# A minibinder against the chaperone Skp

The target is the outer membrane chaperone Skp (OmpH) from Spirochaeta thermophila: MKRILIFVTGLLLLGSTIAPGEELITVAVVDINRVAMAFFRNSSAVREIERFKTEIQEEVNRLTAEIKALQEQKLQAQEAGNEERALTLDQQIYQKTQYLRDYYRVKTQQLEERQRKLTESSTFLQELKNALEYVAETHGFSVIFKSTDPDLLWWHKEVDITDLVIERLMGSAR

The starting binder is a 76-residue helical miniprotein: SSEKETRIMRLIQQIFLQLAGEDPDIIQMLLDRFFRVIGSGDEEALRRFQEKVQEILDYVRNNGGDYDVIREIIRR

Folding the sequences together gives this model.
């Protein structure tokens, strides 16, 4: 009886001391392409550029519709034999068409300059490095591989830190 | 090389903004090539890739982004 109890107790203590060895060196994987695309799409720079593009398109549409309406009025004036009105409308069409071309040229130049300025301050690679370090240190990973590496054939989903890295980057970008 | 990598990434971001996400395959191709090149440690490959990314940006600014032309530049 006493010898059996000693062996059972020793087995339980040995079982408690046999923790998984994965805490010695642990590997993470990350889909860096997914991380980069998430960062690009969710930046305030993208929202600002999209808003500016929308404003340009709305004004181009408005001016185009006005030119089309003037062209229709010119056709009606010509069909009615009113050449004085047709000439006046032709001058208005010409002036508004030139304004549209100048507007588009100036606004596309402004858009390109804004895109350049918004990306010149970008520190994505430094932020990515910092996020990878933070996630690795916080979760106890020793090394990180790209999940898109063709030599990586399989990994457990628990070592995929892609979503954690995205979360960290989105928080630091604010 | 870290400064060159940063400059290349900023060029890729400018291409992304110029294309407005209309073709995610182009940006995916550029990112795949970028991370392979920096992982190789080959500085000449990095320099050639920087020139290629600049060529794509110049093309997109001037031509509105014909995607077949851009793909061909990447493949060269």
């Amino acid at each position: 009886m006493k010898r059996i109890l000693i062996f059972v107790t020793g087995l339980l203590l040995l079982g408690s001391t046999i923790a998984p060895g994965e805490e010695l060196i642990t590997v993470a994987v990350v889909d860096i392409n997914r991380v980069a695309m998430a960062f690009f799409r969710n930046s305030s720079a993208v929202r600002e550029i999209e808003r500016f593009k929308t404003e340009i398109q709305e004004e181009v549409n408005r001016l185009t519709a006005e030119i089309k309406a003037l062209q229709e009025q010119k056709l009606q004036a010509q069909e009615a034999g009113n050449e004085e009105r047709a000439l006046t409308l032709d001058q208005q069409i010409y002036q508004k068409t030139q304004y549209l071309r100048d507007y588009y040229r100036v606004k596309t130049q402004q858009l390109e300059e804004r895109q350049r300025k918004l990306t010149e301050s970008s520190t994505f690679l430094q932020e990515l490095k910092n996020a990878l370090e933070y996630v690795a240190e916080t979760h106890g990973f020793s090394v990180i591989f790209k999940s898109t590496d063709p030599d990586l054939l399989w990994w457990h989903k628990e070592v995929d830190i892609t979503d954690l890295v995205i979360e960290r980057l989105m928080g630091s970008a604010r | 090389s870290s400064e060159k990598e940063t400059r290349i990434m900023r060029l890729i971001q400018q291409i992304f903004l110029q294309l407005a996400g209309e073709d995610p395959d182009i940006i995916q191709m550029l990112l795949d090539r970028f991370f392979r090149v920096i992982g190789s440690g080959d500085e000449e490959a990095l320099r050639r890739f920087q020139e290629k990314v600049q060529e794509i940006l110049d093309y997109v600014r001037n031509n509105g982004g014909d995607y077949d032309v851009i793909r061909e530049i990447i493949r060269r």

The site is largely helical. Target M37, F40, V46, I49, F124 and L125 offer hydrophobic surface, bordered by charged residues such as R41, K53 and E112, with a short loop at S122 and T123. The binder engages it mainly through helices 1 and 2. Each variant is compared with the best design so far, the parent sequence. All structures and binding effects here are model predictions, not experimental findings.

## 1. G39D

Binder G39, in helix 2, makes no consistent contact with the target. Changing it to aspartate leaves predicted affinity about the same. D39 does form a salt bridge with target K146, but an exposed ion pair may gain little over the hydration it replaces. The parent sequence keeps G39.

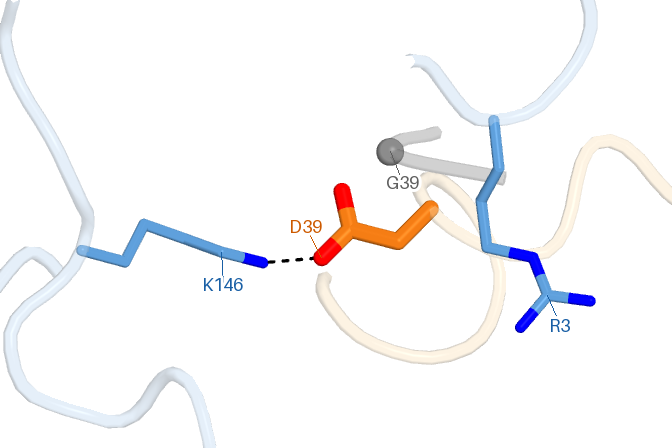
G39D near target R3 and K146, with old side chains in gray, new ones in orange and target residues in blue. Here and below, any dashes link polar atoms that lie close in one sampled model; the discussion ignores those that don't recur across predictions.

## 2. F16M

Binder F16, in helix 1, rests against target M37, F40 and R41. With methionine in its place, the binder's predicted grip is greatly loosened, and the model cannot place it on the target reliably. Methionine is hydrophobic but narrow and flexible, which suggests that this patch needs the broad, rigid face of a ring. F16 stays.

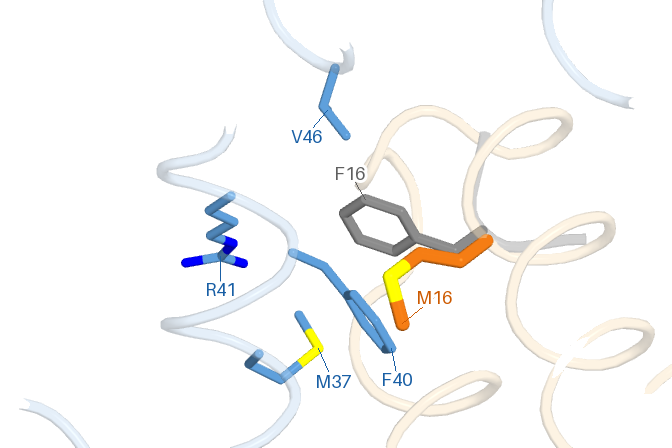
F16M with target M37, F40, R41 and V46.

## 3. D32E

Binder D32, in helix 2, only grazes target N33. Carrying D32E, the binder is expected to attach about as firmly as before. The longer side chain still just brushes N33, while binder Q14 loses contact with target R116. The extra reach apparently finds no useful partner, and the substitution is dropped.

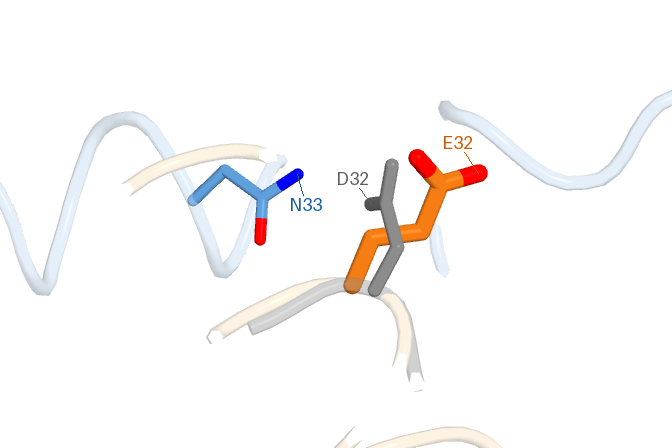
D32E beside target N33.

## 4. F34L

Binder F34, also in helix 2, leans on target L125. With leucine here, predicted affinity falls below that of the parent sequence. L34 has no lasting contact with the target, and the binder also loses the contacts of M9 with target F40 and Q14 with target R116. Leucine is probably too short to span the gap to L125, so F34 is retained.

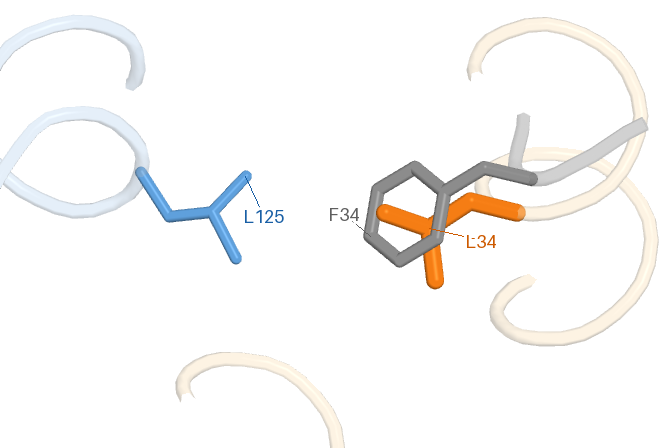
F34L beside target L125.

## 5. E5D

Binder E5, early in helix 1, makes only glancing contact with target L125. Put simply, E5D is predicted to make the binder stick far less tightly, and no dependable bound arrangement emerges. So slight a contact does not explain the loss. Aspartate's poorer helix propensity could contribute, but that is conjecture. E5 stays.

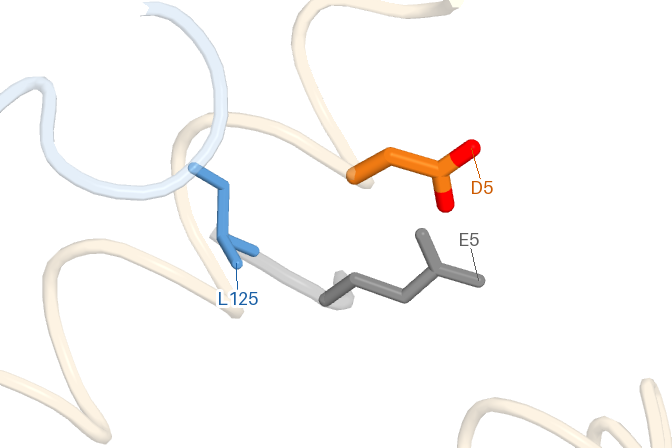
E5D near target L125, with the variant laid onto the pose of the parent sequence.

## 6. P24D

Binder P24, in helix 2, just brushes target R41. Replacing it with aspartate raises predicted affinity. D24 forms a salt bridge with R41 and lies against target M37, although binder Q14 loses contact with target R116. The likely benefit is a negative charge facing an arginine that binder F16 already touches, so the new pair extends an existing patch. This variant becomes the parent sequence.

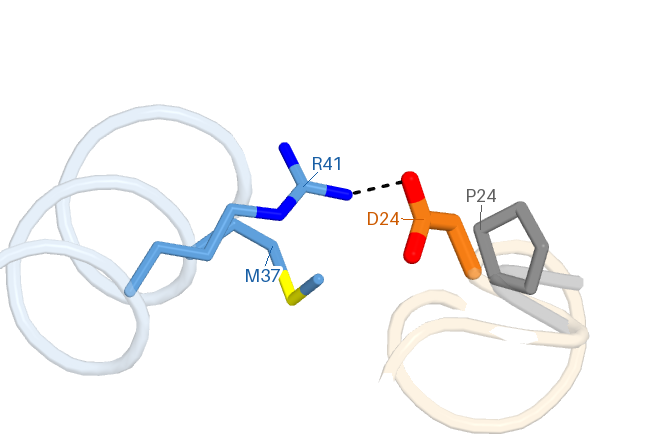
P24D with target M37 and R41.

## 7. T6E

Binder T6, in helix 1, lightly touches target S122 and L125. When it becomes glutamate, the modelled grip tightens. E6 lies against target T123 and L125 and hydrogen-bonds to the backbone of F124, L125 and Q126. Those residues begin a helix, where unpaired amide NH groups welcome a negative charge, so the carboxylate probably acts as a helix cap.

Further along, binder I12 gains contact with target F40, Q14 with Q115, and L17 with A45, while binder M9 leaves target L125. The parent sequence now carries both T6E and P24D.

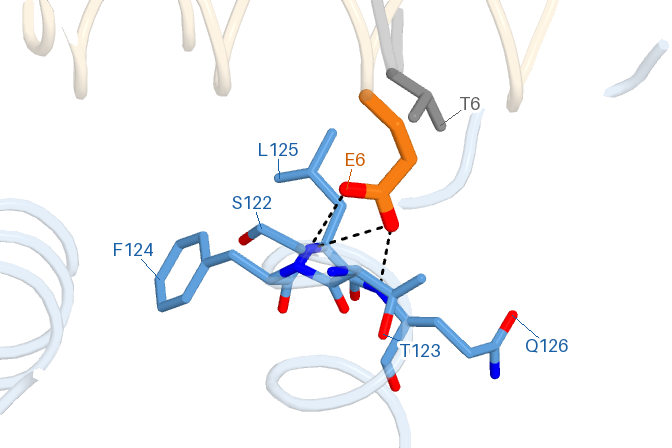
T6E with target S122, T123, F124, L125 and Q126.

## 8. S2F

Binder S2, at the start of helix 1, has no persistent target contact. Carrying S2F, the binder is predicted to attach with roughly equal firmness. The ring does reach target L125 and Q126, but a helix end tends to fray, which may limit what the contact is worth. The substitution is not kept.

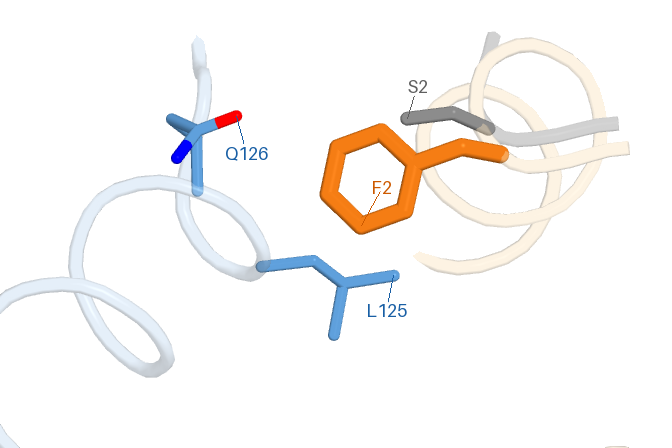
S2F beside target L125 and Q126.

## 9. R10N

Binder R10, in helix 1, runs along target T119, E120 and S122 and hydrogen-bonds to the backbone of the latter two. With asparagine here, computed affinity decreases relative to the parent sequence. N10 touches only T119, bonding to its backbone. Binder L17 also loses target A45, and the backbone of binder Q18 loses its hydrogen bond to target K53. Asparagine seems to lack the reach and charge to engage the carbonyls where this target helix ends. R10 remains.

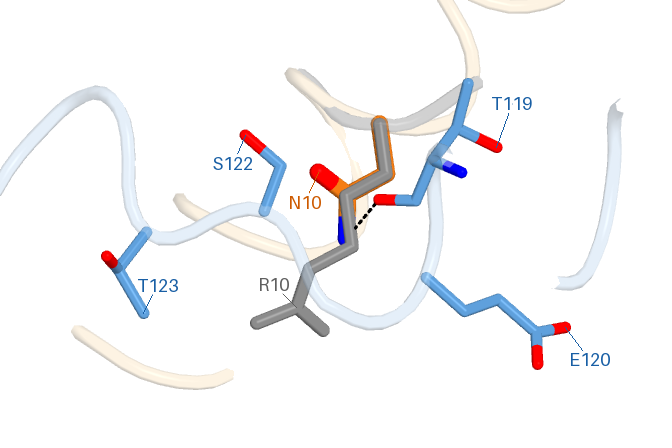
R10N with target T119, E120, S122 and T123.

## 10. E6R

Binder E6, which bonds to the target backbone from F124 to Q126, is changed to arginine. In short, the binder is predicted to stick less tightly. R6 merely skims target L125, and binder R10 loses its backbone bonds to target E120 and S122. Gains by binder M9 at target L125 and binder F35 at target L128 do not compensate. A positive hydrogen-bond donor is presumably a poor match for exposed NH groups. E6 is kept.

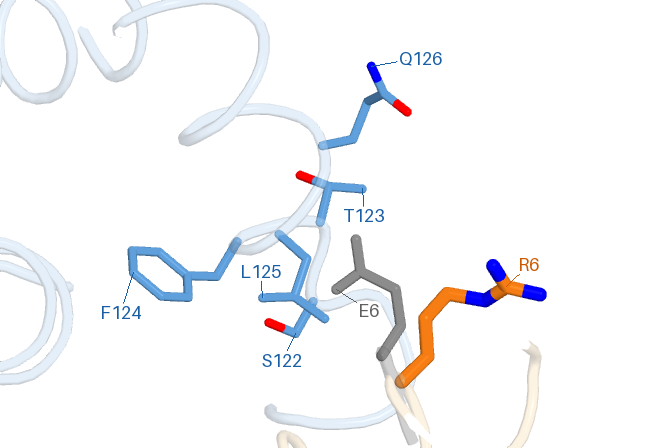
E6R with target S122, T123, F124, L125 and Q126.

## 11. E6Q

The same backbone-bonded E6 is replaced by glutamine, similar in shape but uncharged. This lowers predicted affinity. Q6 still rests on target L125, but the backbone hydrogen bonds are gone. Binder E5 gains a salt bridge to target K129 and binder F35 reaches target L128, while binder R10, I12 and L17 lose contact with target S122, F40 and A45, respectively. Length alone appears insufficient without the carboxylate, and the parent sequence stands.

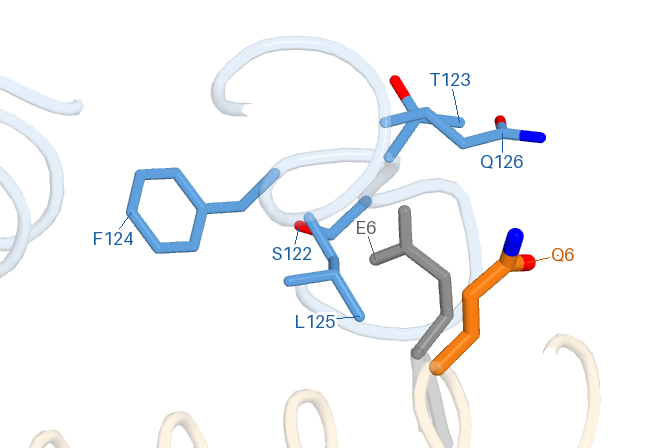
E6Q with target S122, T123, F124, L125 and Q126.

## 12. E6D

Binder E6, lying against target T123 and L125, is shortened to aspartate with its charge intact. The predicted grip is loosened. D6 only grazes L125 and makes none of the backbone bonds. Binder R10 loses its own bonds to target E120 and S122, and binder I12 leaves target F40, although binder M9 and F35 pick up target L125 and L128. Taken together, the variants suggest that position 6 needs both negative charge and glutamate's reach. E6 stays.

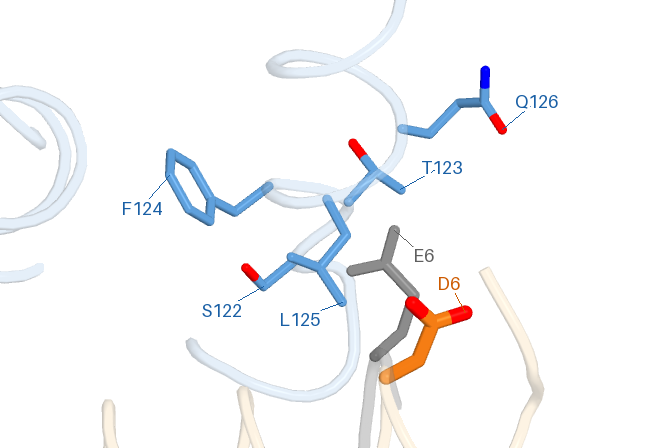
E6D with target S122, T123, F124, L125 and Q126.

## 13. F16Y

Binder F16, set against target M37, F40 and R41, is replaced by tyrosine. The binder is expected to attach about as firmly as its parent sequence. Y16 keeps the same partners. Alongside the methionine result, this suggests that the ring is what matters, with the hydroxyl tolerated but adding little. F16 is retained.

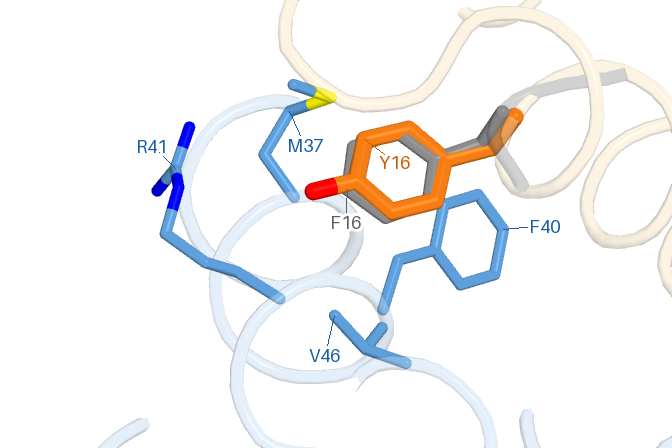
F16Y with target M37, F40, R41 and V46.

## 14. G21P

Binder G21 sits in the loop after helix 1 and makes no regular target contact. With proline there, predicted affinity roughly matches that of the parent sequence. P21 does not engage the target either, and the loop apparently accommodates the stiffer residue without benefit. The substitution is dropped.

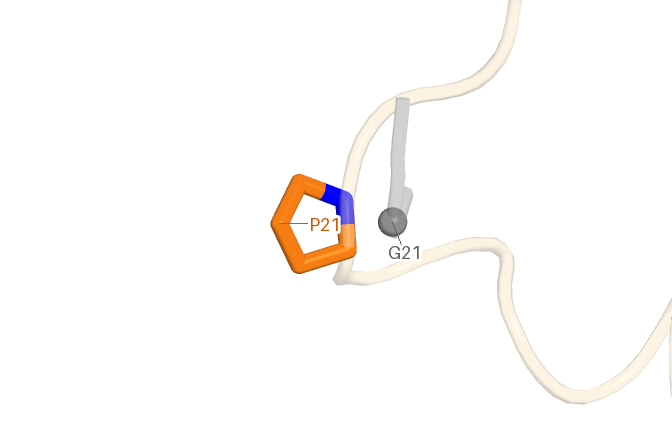
G21P, with no target residue close enough to be drawn.

## 15. R10D

Binder R10, which bonds to the backbone of target E120 and S122, is changed to aspartate. Put simply, the binder is predicted to stick far less tightly. D10 keeps only a contact with target T119. As with asparagine, binder L17 and Q18 lose target A45 and K53, and now binder R61 loses target E112 too. Aspartate is short, cannot donate hydrogen bonds to carbonyls and brings negative charge near E120, which may explain why it fares worse than asparagine. R10 stays.

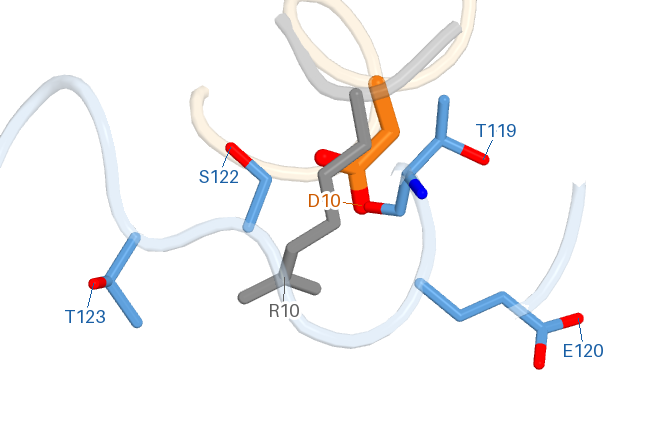
R10D with target T119, E120, S122 and T123.

## The final design

The best design carries T6E and P24D: SSEKEERIMRLIQQIFLQLAGEDDDIIQMLLDRFFRVIGSGDEEALRRFQEKVQEILDYVRNNGGDYDVIREIIRR

Its predicted binding is far better than that of the starting binder, and its interface is modelled with confidence.

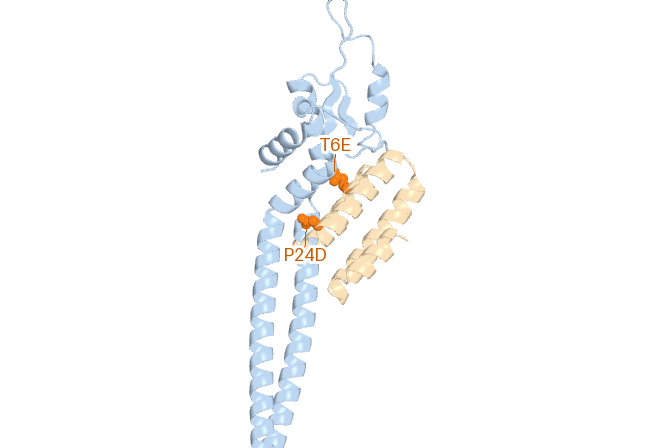
The final complex, with the target in pale blue, the binder in pale orange and the side chains that differ from the start as orange spheres.

## What this target wants

The predictions favor a hydrophobic center with well-placed charges around it. The center needs an aromatic ring at binder position 16, phenylalanine or tyrosine, against target M37, F40 and R41, and does better with phenylalanine than leucine at 34, against target L125. Binder M9, I12, L17, I27, L31 and F35 complete this surface, while binder Q13 and Q14 hydrogen-bond to target S122 and T119, though none of these was varied.

Around that center, the favored binder residues are glutamate at 6 for the target backbone from F124 to Q126, arginine at 10 for the backbone of target E120 and S122, and aspartate at 24 for target R41.

The predictions argue against shortening, neutralizing or reversing the charged side chain at 6, putting short polar or acidic residues at 10, and removing the rings at 16 or 34. Aspartate at 5 is also best avoided, for reasons that remain unclear. The substitutions tried at 2, 21, 32 and 39 make little predicted difference, even where they add a salt bridge or a hydrophobic contact.